The binder covered a patch of the bacterial ribosomal silencing factor RsfS where a β-sheet meets neighbouring loops and a short helical stretch. Aromatic and leucine side chains made much of this surface hydrophobic, with acidic residues alongside them on the strands. All structures and binding outcomes described here were computed, and none was measured in an experiment.

Target sequence: MAKKNPPKLTRKNLPQEVKLSVKASQDKKAEDIIVLDLRDISSFTDFFVIVTGNSTRQNTAIYESIEQELKKGRLMPIGVEGRNLAEWILIDYGSFVVHVFSKQARGYYSLEKLWGDAPRLSYAGH

Starting binder sequence: MSKYLKAVKKVIEMLKKDEIRGPLIKLLEKIAAKMETMTEEESKKTVEKLANKYDAVRKEYDEL

Predicted starting complex, target first:
């Protein structure tokens, strides 16, 4: 048995608040949802949740859905950036960070390529 | 302060002066805070990754 190995990254073993962020994003039909596991690469957070909307209005709705759902469990973000333009909304929960991107901004900033060595979960969707 | 951390902080200050890029600034601030506890080698690798993606970081890294 490998000692001190974390469990393999699965959808079921994600922290509940990360799972809820994904579900809230799916409820607003976010696309290309991934979760990056940053725990083992000495990062400033444990997880990224990266999702895409097809318009700035949809990005705002995705952000609001996430914030509302996590607020039910009394989890508030430490900070939120980018709401006005909504091309990239960053929602900082400390132990994880949610990124709501337009397609163009997601390709330009390429956060998942920057941390391409992180384990990841992809949520295939329509 | 590591020269790599100084480069990241300089990029943060330049972004605040020239344009509003709230999410990028916040991401870099979180990275910079973590860099305060990194080794020099870890800090160099971090800045190299950022420089490959962000021209402002590339410019500051190339001056090191």
């Amino acid at each position: 048995m490998a000692k001190k190995n974390p469990p393999k990254l699965t959808r079921k073993n994600l922290p509940q608040e990360v799972k809820l962020s994904v579900k809230a994003s799916q409820d607003k039909k976010a696309e290309d949802i991934i979760v990056l596991d940053l725990r083992d690469i000495s990062s400033f957070t444990d997880f990224f949740v990266i999702v895409t909307g097809n318009s700035t209005r949809q990005n705002t709705a995705i952000y609001e859905s996430i914030e509302q759902e996590l607020k039910k469990g009394r989890l508030m973000p430490i900070g939120v950036e980018g709401r006005n333009l909504a091309e990239w909304i960053l929602i900082d929960y400390g132990s994880f960070v949610v990124h709501v991107f337009s397609k163009q901004a997601r390709g330009y900033y390429s956060l998942e390529k920057l941390w391409g060595d992180a384990p990841r979960l992809s949520y295939a969707g329509h | 302060m590591s020269k790599y951390l100084k480069a990241v902080k300089k990029v943060i200050e330049m972004l605040k002066k020239d344009e509003i890029r709230g999410p990028l600034i916040k991401l870099l601030e979180k990275i910079a805070a973590k860099m305060e506890t990194m080794t020099e080698e870890e800090s160099k690798k971090t800045v190299e990754k950022l420089a490959n993606k962000y021209d402002a970081v590339r410019k500051e890294y190339d001056e090191l």

The 64-residue minibinder leaned mainly on its second helix. Its Pro23, Leu24, Leu27 and Ile31 followed a track across the target's Trp88, Leu90, Phe44 and Trp115, while its Lys30 formed a salt bridge with target Asp92. The third helix reached target Ser110, Leu114 and Asp117. Each variant was compared with the parent sequence, meaning the best design at that point, and every edit was in the binder.

## Variant 1: positions 23, 26 and 30

Combining Pro23 to Met, Lys26 to Tyr and Lys30 to His was predicted to diminish binding severely. In the parent sequence, Pro23 lay against target Glu81, Gly82, Trp88 and Leu90, Lys26 against target Glu81 and Leu90, and Lys30 against target Phe44 and Asp92. The variant could not be placed reliably, and no single edit could be blamed.

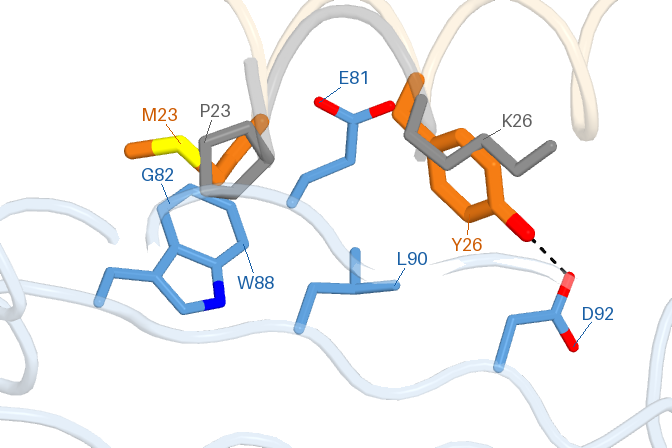
Pro23 to Met and Lys26 to Tyr, with old side chains in gray, new ones in orange, and target Glu81, Gly82, Trp88, Leu90 and Asp92 in blue. In every panel, a dashed line is a polar contact in that particular model; some don't hold up in repeat predictions, and the text doesn't count them.

## Variant 2: position 54

Tyr54 to Leu left predicted binding about the same and was not kept. This loop tyrosine had only grazed target Tyr109, Leu111 and Leu114, and leucine made no lasting contact, so there was probably little to lose. Elsewhere, binder Ile20 gained target Leu85, while binder Lys53 left target Ser110.

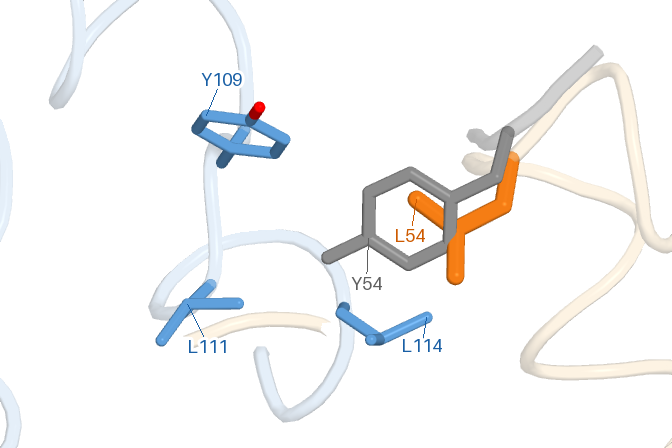
Tyr54 to Leu, with target Tyr109, Leu111 and Leu114.

## Variant 3: position 23

On its own, Pro23 to Tyr was predicted to diminish binding sharply. No dependable complex emerged. Proline had sat against target Gly82 and Trp88, and such a close approach to the sheet may have left no room for a phenol ring.

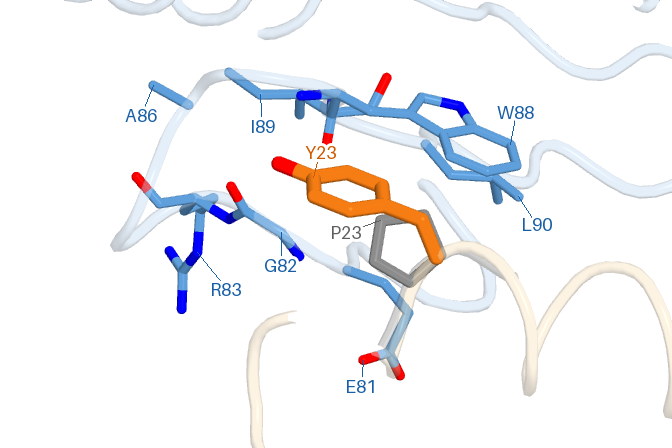
Pro23 to Tyr, laid onto the parent sequence's pose, with target residues including Glu81, Gly82, Trp88 and Leu90.

## Variant 4: positions 23, 24 and 54

Together, Pro23 to Tyr, Leu24 to Phe and Tyr54 to Val greatly diminished predicted binding. Binder Leu24 had shared target Trp88 with the proline, but the new side chains could not be located with confidence. The edit at 23 had been damaging alone, and its companions did not rescue it.

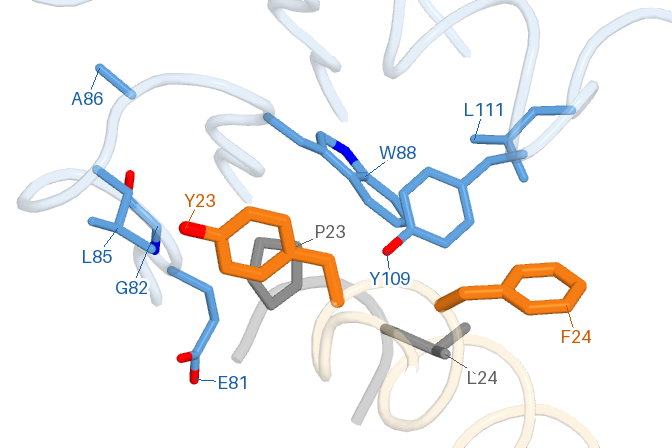
Pro23 to Tyr and Leu24 to Phe, with target residues including Glu81, Gly82, Trp88 and Tyr109.

## Variant 5: position 23

Pro23 to Val was predicted to diminish binding. Although valine is small and hydrophobic, the proline's fit against the target's sheet gave way to an uncertain placement. Bulk was therefore unlikely to be the whole story, and the ring's shape or its restraint on the backbone may also have mattered.

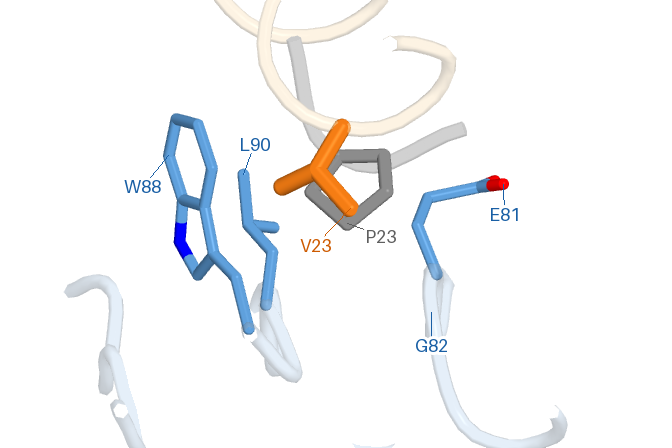
Pro23 to Val, with target Glu81, Gly82, Trp88 and Leu90.

## Variant 6: position 24

With Leu24 to His, predicted binding diminished. Leucine had rested on target Trp88, whereas the variant found no trustworthy orientation. A flat, polar imidazole was plausibly a poor substitute for an aliphatic side chain at that spot.

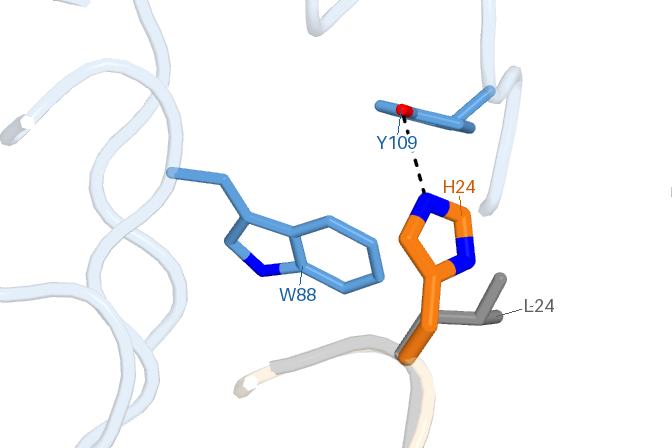
Leu24 to His, with target Trp88 and Tyr109.

## Variant 7: position 21

Arg21 to Tyr was predicted to boost binding greatly, and the variant became the parent sequence. Both side chains, on the second helix, only brushed target Tyr109. Binder Ile20 gained target Leu85 and binder Lys53 lost target Ser110, but the same shifts had brought no benefit in variant 2. The contacts did not explain this gain.

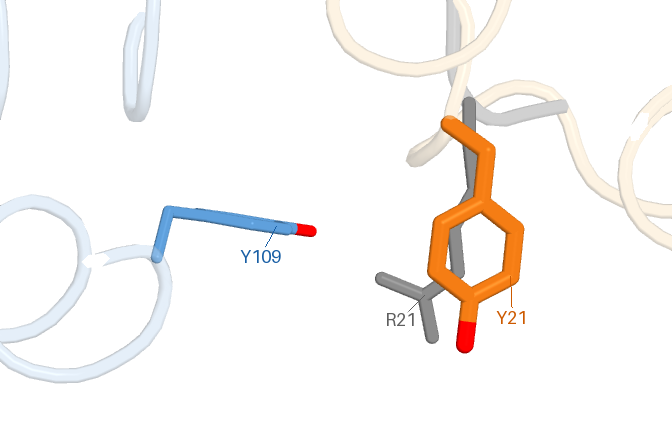
Arg21 to Tyr, with target Tyr109.

## Variant 8: position 26

A boost in predicted binding followed Lys26 to Tyr, which was carried forward. Tyrosine kept the lysine's contacts with target Glu81 and Leu90, extended to Gly79 and Asp92, and formed a hydrogen bond to that aspartate. The ring probably suited the open surface over the glycine while presenting its hydroxyl to the carboxylate. The same edit had been part of variant 1, a reminder that a poor combination can contain a useful change.

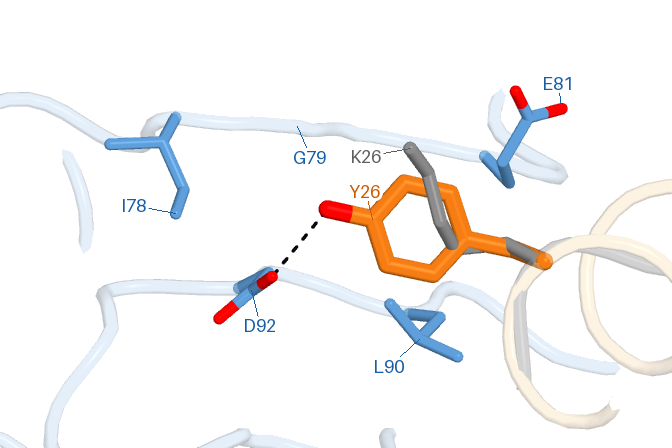
Lys26 to Tyr, with target Ile78, Gly79, Glu81, Leu90 and Asp92.

## Variant 9: position 49

In the third helix, Lys49 to Tyr was predicted to diminish binding, so lysine stayed. It had lain against target Leu114 and Trp115 and donated a hydrogen bond to the Leu114 backbone. Tyrosine merely skimmed target Leu114 and Asp117, suggesting that a rigid ring could not follow the flexible lysine's path. Binder Leu27 also traded target Trp115 for Leu90 and His99, and binder Tyr54 lost target Tyr109.

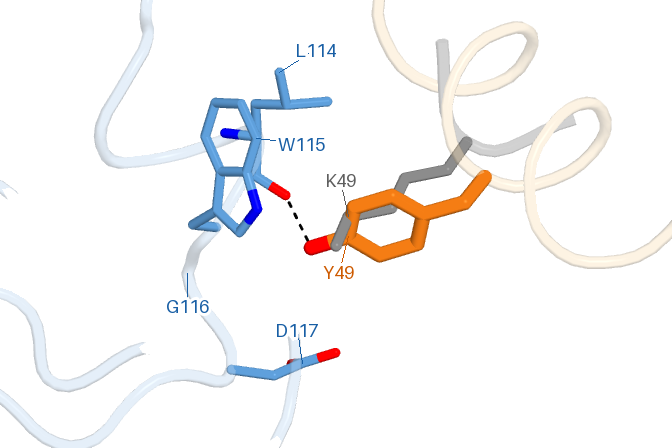
Lys49 to Tyr, with target Leu114, Trp115, Gly116 and Asp117.

## Variant 10: position 56

Ala56 to Phe was predicted to boost binding and joined the parent sequence. Alanine, in the fourth helix, had made no consistent contact, and phenylalanine only just reached target Tyr108. Binder Lys34 gained target Phe44, and binder Lys53 moved from target Leu114 to Ser110. The benefit may have been indirect, since the ring's own contact hardly accounted for it.

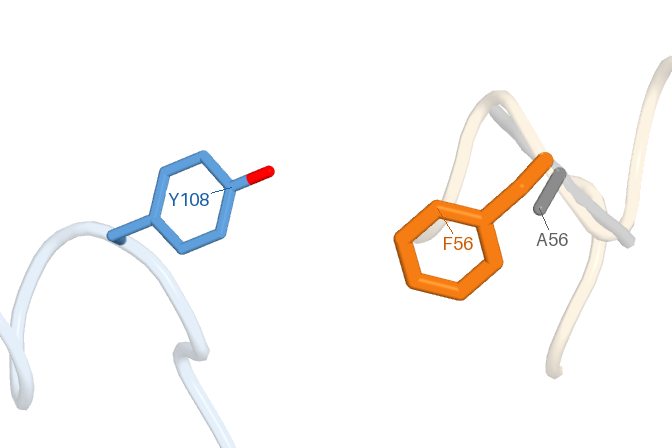
Ala56 to Phe, with target Tyr108.

## Variant 11: position 23

Changing Pro23 to Glu diminished predicted binding. Glutamate retained target Glu81, Gly82 and Trp88 but lost Leu90, and its charge was presumably unwelcome beside Glu81. Binder Ile20 also came away from target Leu85, while binder Lys53 regained target Leu114.

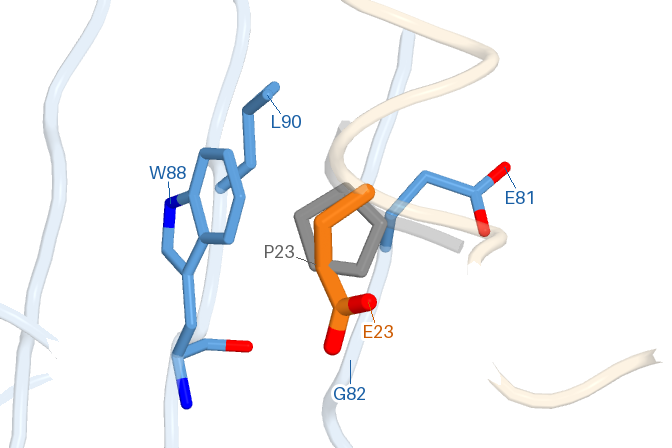
Pro23 to Glu, with target Glu81, Gly82, Trp88 and Leu90.

## Variant 12: positions 20, 25 and 53

Ile20 to Lys, Ile25 to Val and Lys53 to Val were jointly predicted to boost binding, and all three were kept. Position 20 went from resting on target Leu85 to lightly touching it and Tyr109, while position 25 had no stable contact before or after. Position 53 exchanged target Ser110 for Lys113 and Leu114, and binder Tyr21 settled against target Tyr109. Valine may have suited the leucine and the hydrocarbon stem of the target's lysine, but no edit was tested alone.

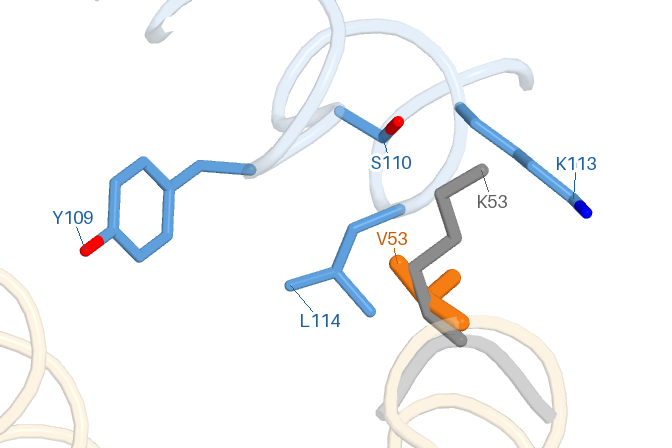
Lys53 to Val, with target Tyr109, Ser110, Lys113 and Leu114.

## Variant 13: position 23

The prediction for Pro23 to Ile was diminished binding. Isoleucine touched the same target residues as proline, yet binder Glu19 lost target Asn84 and Leu85, and binder Tyr21 lost target Tyr109. At the other end, binder Met38 and Glu42 reached target Ser42, and binder Lys49 formed a salt bridge with target Asp117. The binder appeared to have rocked into a less favorable position to accommodate the edit.

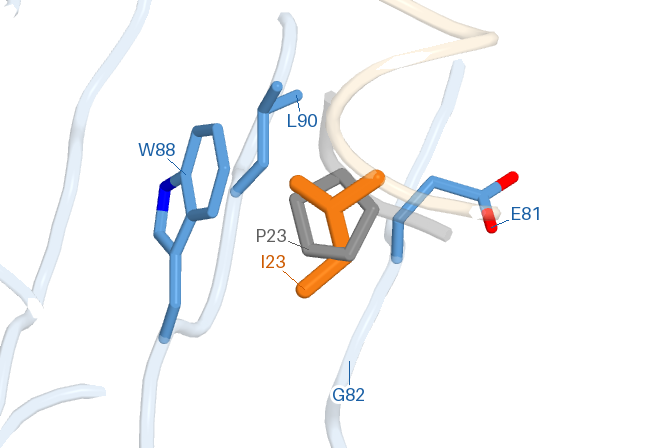
Pro23 to Ile, with target Glu81, Gly82, Trp88 and Leu90.

## Variant 14: position 20

Lys20 to Met made no appreciable difference to predicted binding, and lysine remained. Both side chains made only glancing contact with target Leu85 and Tyr109, so the charge at this peripheral position seemed to matter little.

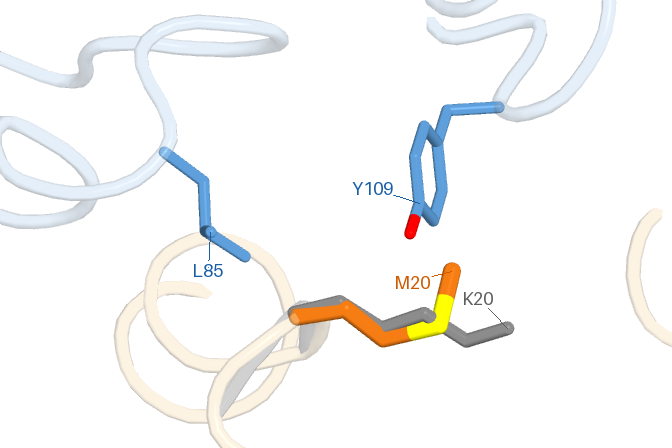
Lys20 to Met, with target Leu85 and Tyr109.

## Variant 15: positions 23, 24 and 26

The combination of Pro23 to Asn, Leu24 to Ala and Tyr26 to Glu was predicted to diminish binding drastically. It removed the proline, shortened the side chain lying on target Trp88 and Tyr109, and put an acid where tyrosine had met target Glu81 and Asp92. Lost packing and charge repulsion were both plausible causes, but there was no reliable model of the complex, and the edits' effects could not be separated.

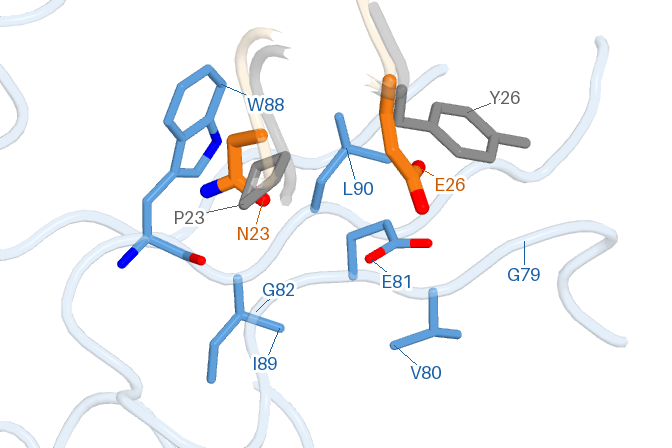
Tyr26 to Glu and Pro23 to Asn, laid onto the parent sequence's pose, with target residues including Gly79, Glu81, Trp88 and Leu90.

## Variant 16: position 31

Predicted binding was essentially unchanged by Ile31 to Val, which was not adopted. The shorter side chain held target Phe44 but no longer reached Trp115, and binder Lys34 lost target Phe44. This end of the second helix apparently tolerated a little less packing.

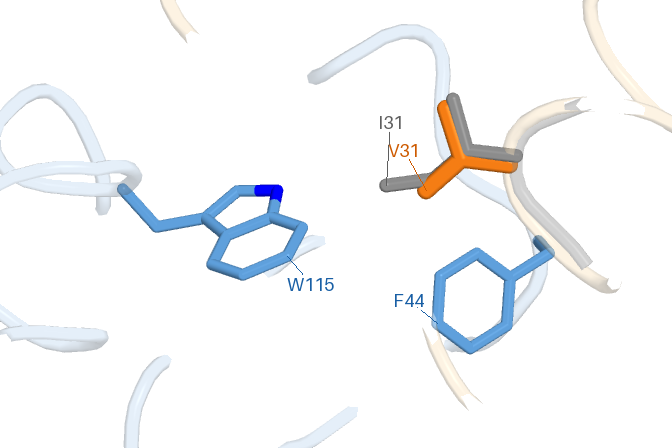
Ile31 to Val, with target Phe44 and Trp115.

## Variant 17: position 19

Glu19 to Asp was predicted to leave binding much as it was, and the parent sequence stood. Glutamate had formed a hydrogen bond to target Asn84 and leaned on Leu85, while the shorter aspartate held neither. Those contacts probably contributed little, as often happens at a rim where water competes for polar groups.

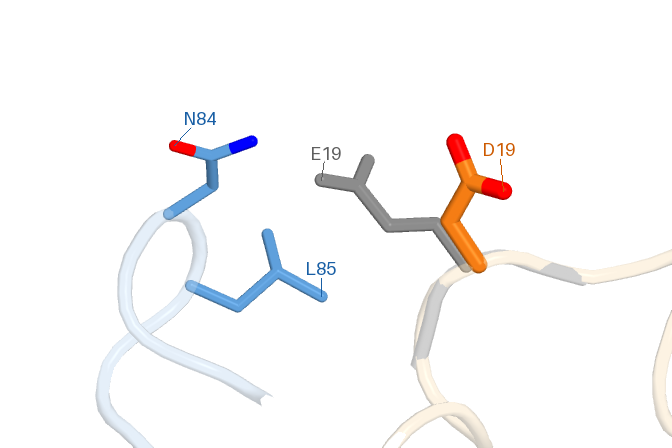
Glu19 to Asp, with target Asn84 and Leu85.

## The resulting design and the target's preferences

Variant 12 was the best overall, with predicted binding far above that of the start. It carried Ile20 to Lys, Arg21 to Tyr, Ile25 to Val, Lys26 to Tyr, Lys53 to Val and Ala56 to Phe, and its interface was modelled with confidence.

Final binder sequence: MSKYLKAVKKVIEMLKKDEKYGPLVYLLEKIAAKMETMTEEESKKTVEKLANVYDFVRKEYDEL

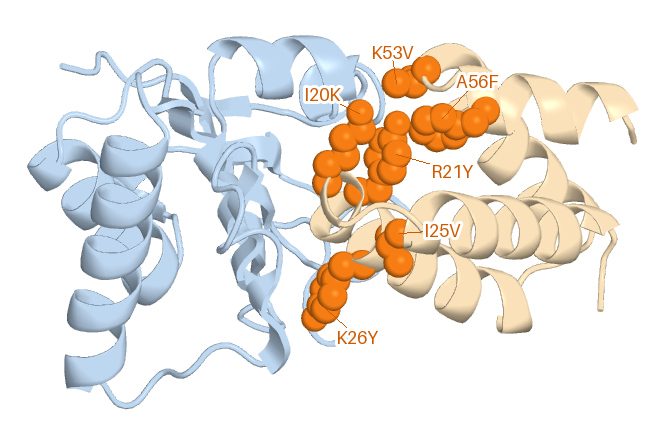
The whole final complex, with the target in pale blue, the binder in pale orange and side chains that differ from the start as orange spheres.

The predictions favored an interface carried by the binder's second helix. They preferred proline at 23 against target Gly82 and Trp88, leucine at 24 on target Trp88 and Tyr109, and tyrosine at 26 lying across the sheet to hydrogen-bond with target Asp92. Binder Leu27 occupied the hydrophobic centre and binder Lys30 paired with target Asp92, although neither was tested individually.

Around that core, the predictions favored aromatic residues at binder positions 21 and 56, near target Tyr109 and Tyr108, and lysine over tyrosine at 49. Valine at 53 was supported only as part of a combination, while positions 19, 20, 31 and 54 tolerated the single edits tried. The changes to avoid were any of the tested replacements for Pro23, a polar ring in place of Leu24 and, more tentatively, acidic side chains facing the target's Glu81 and Asp92.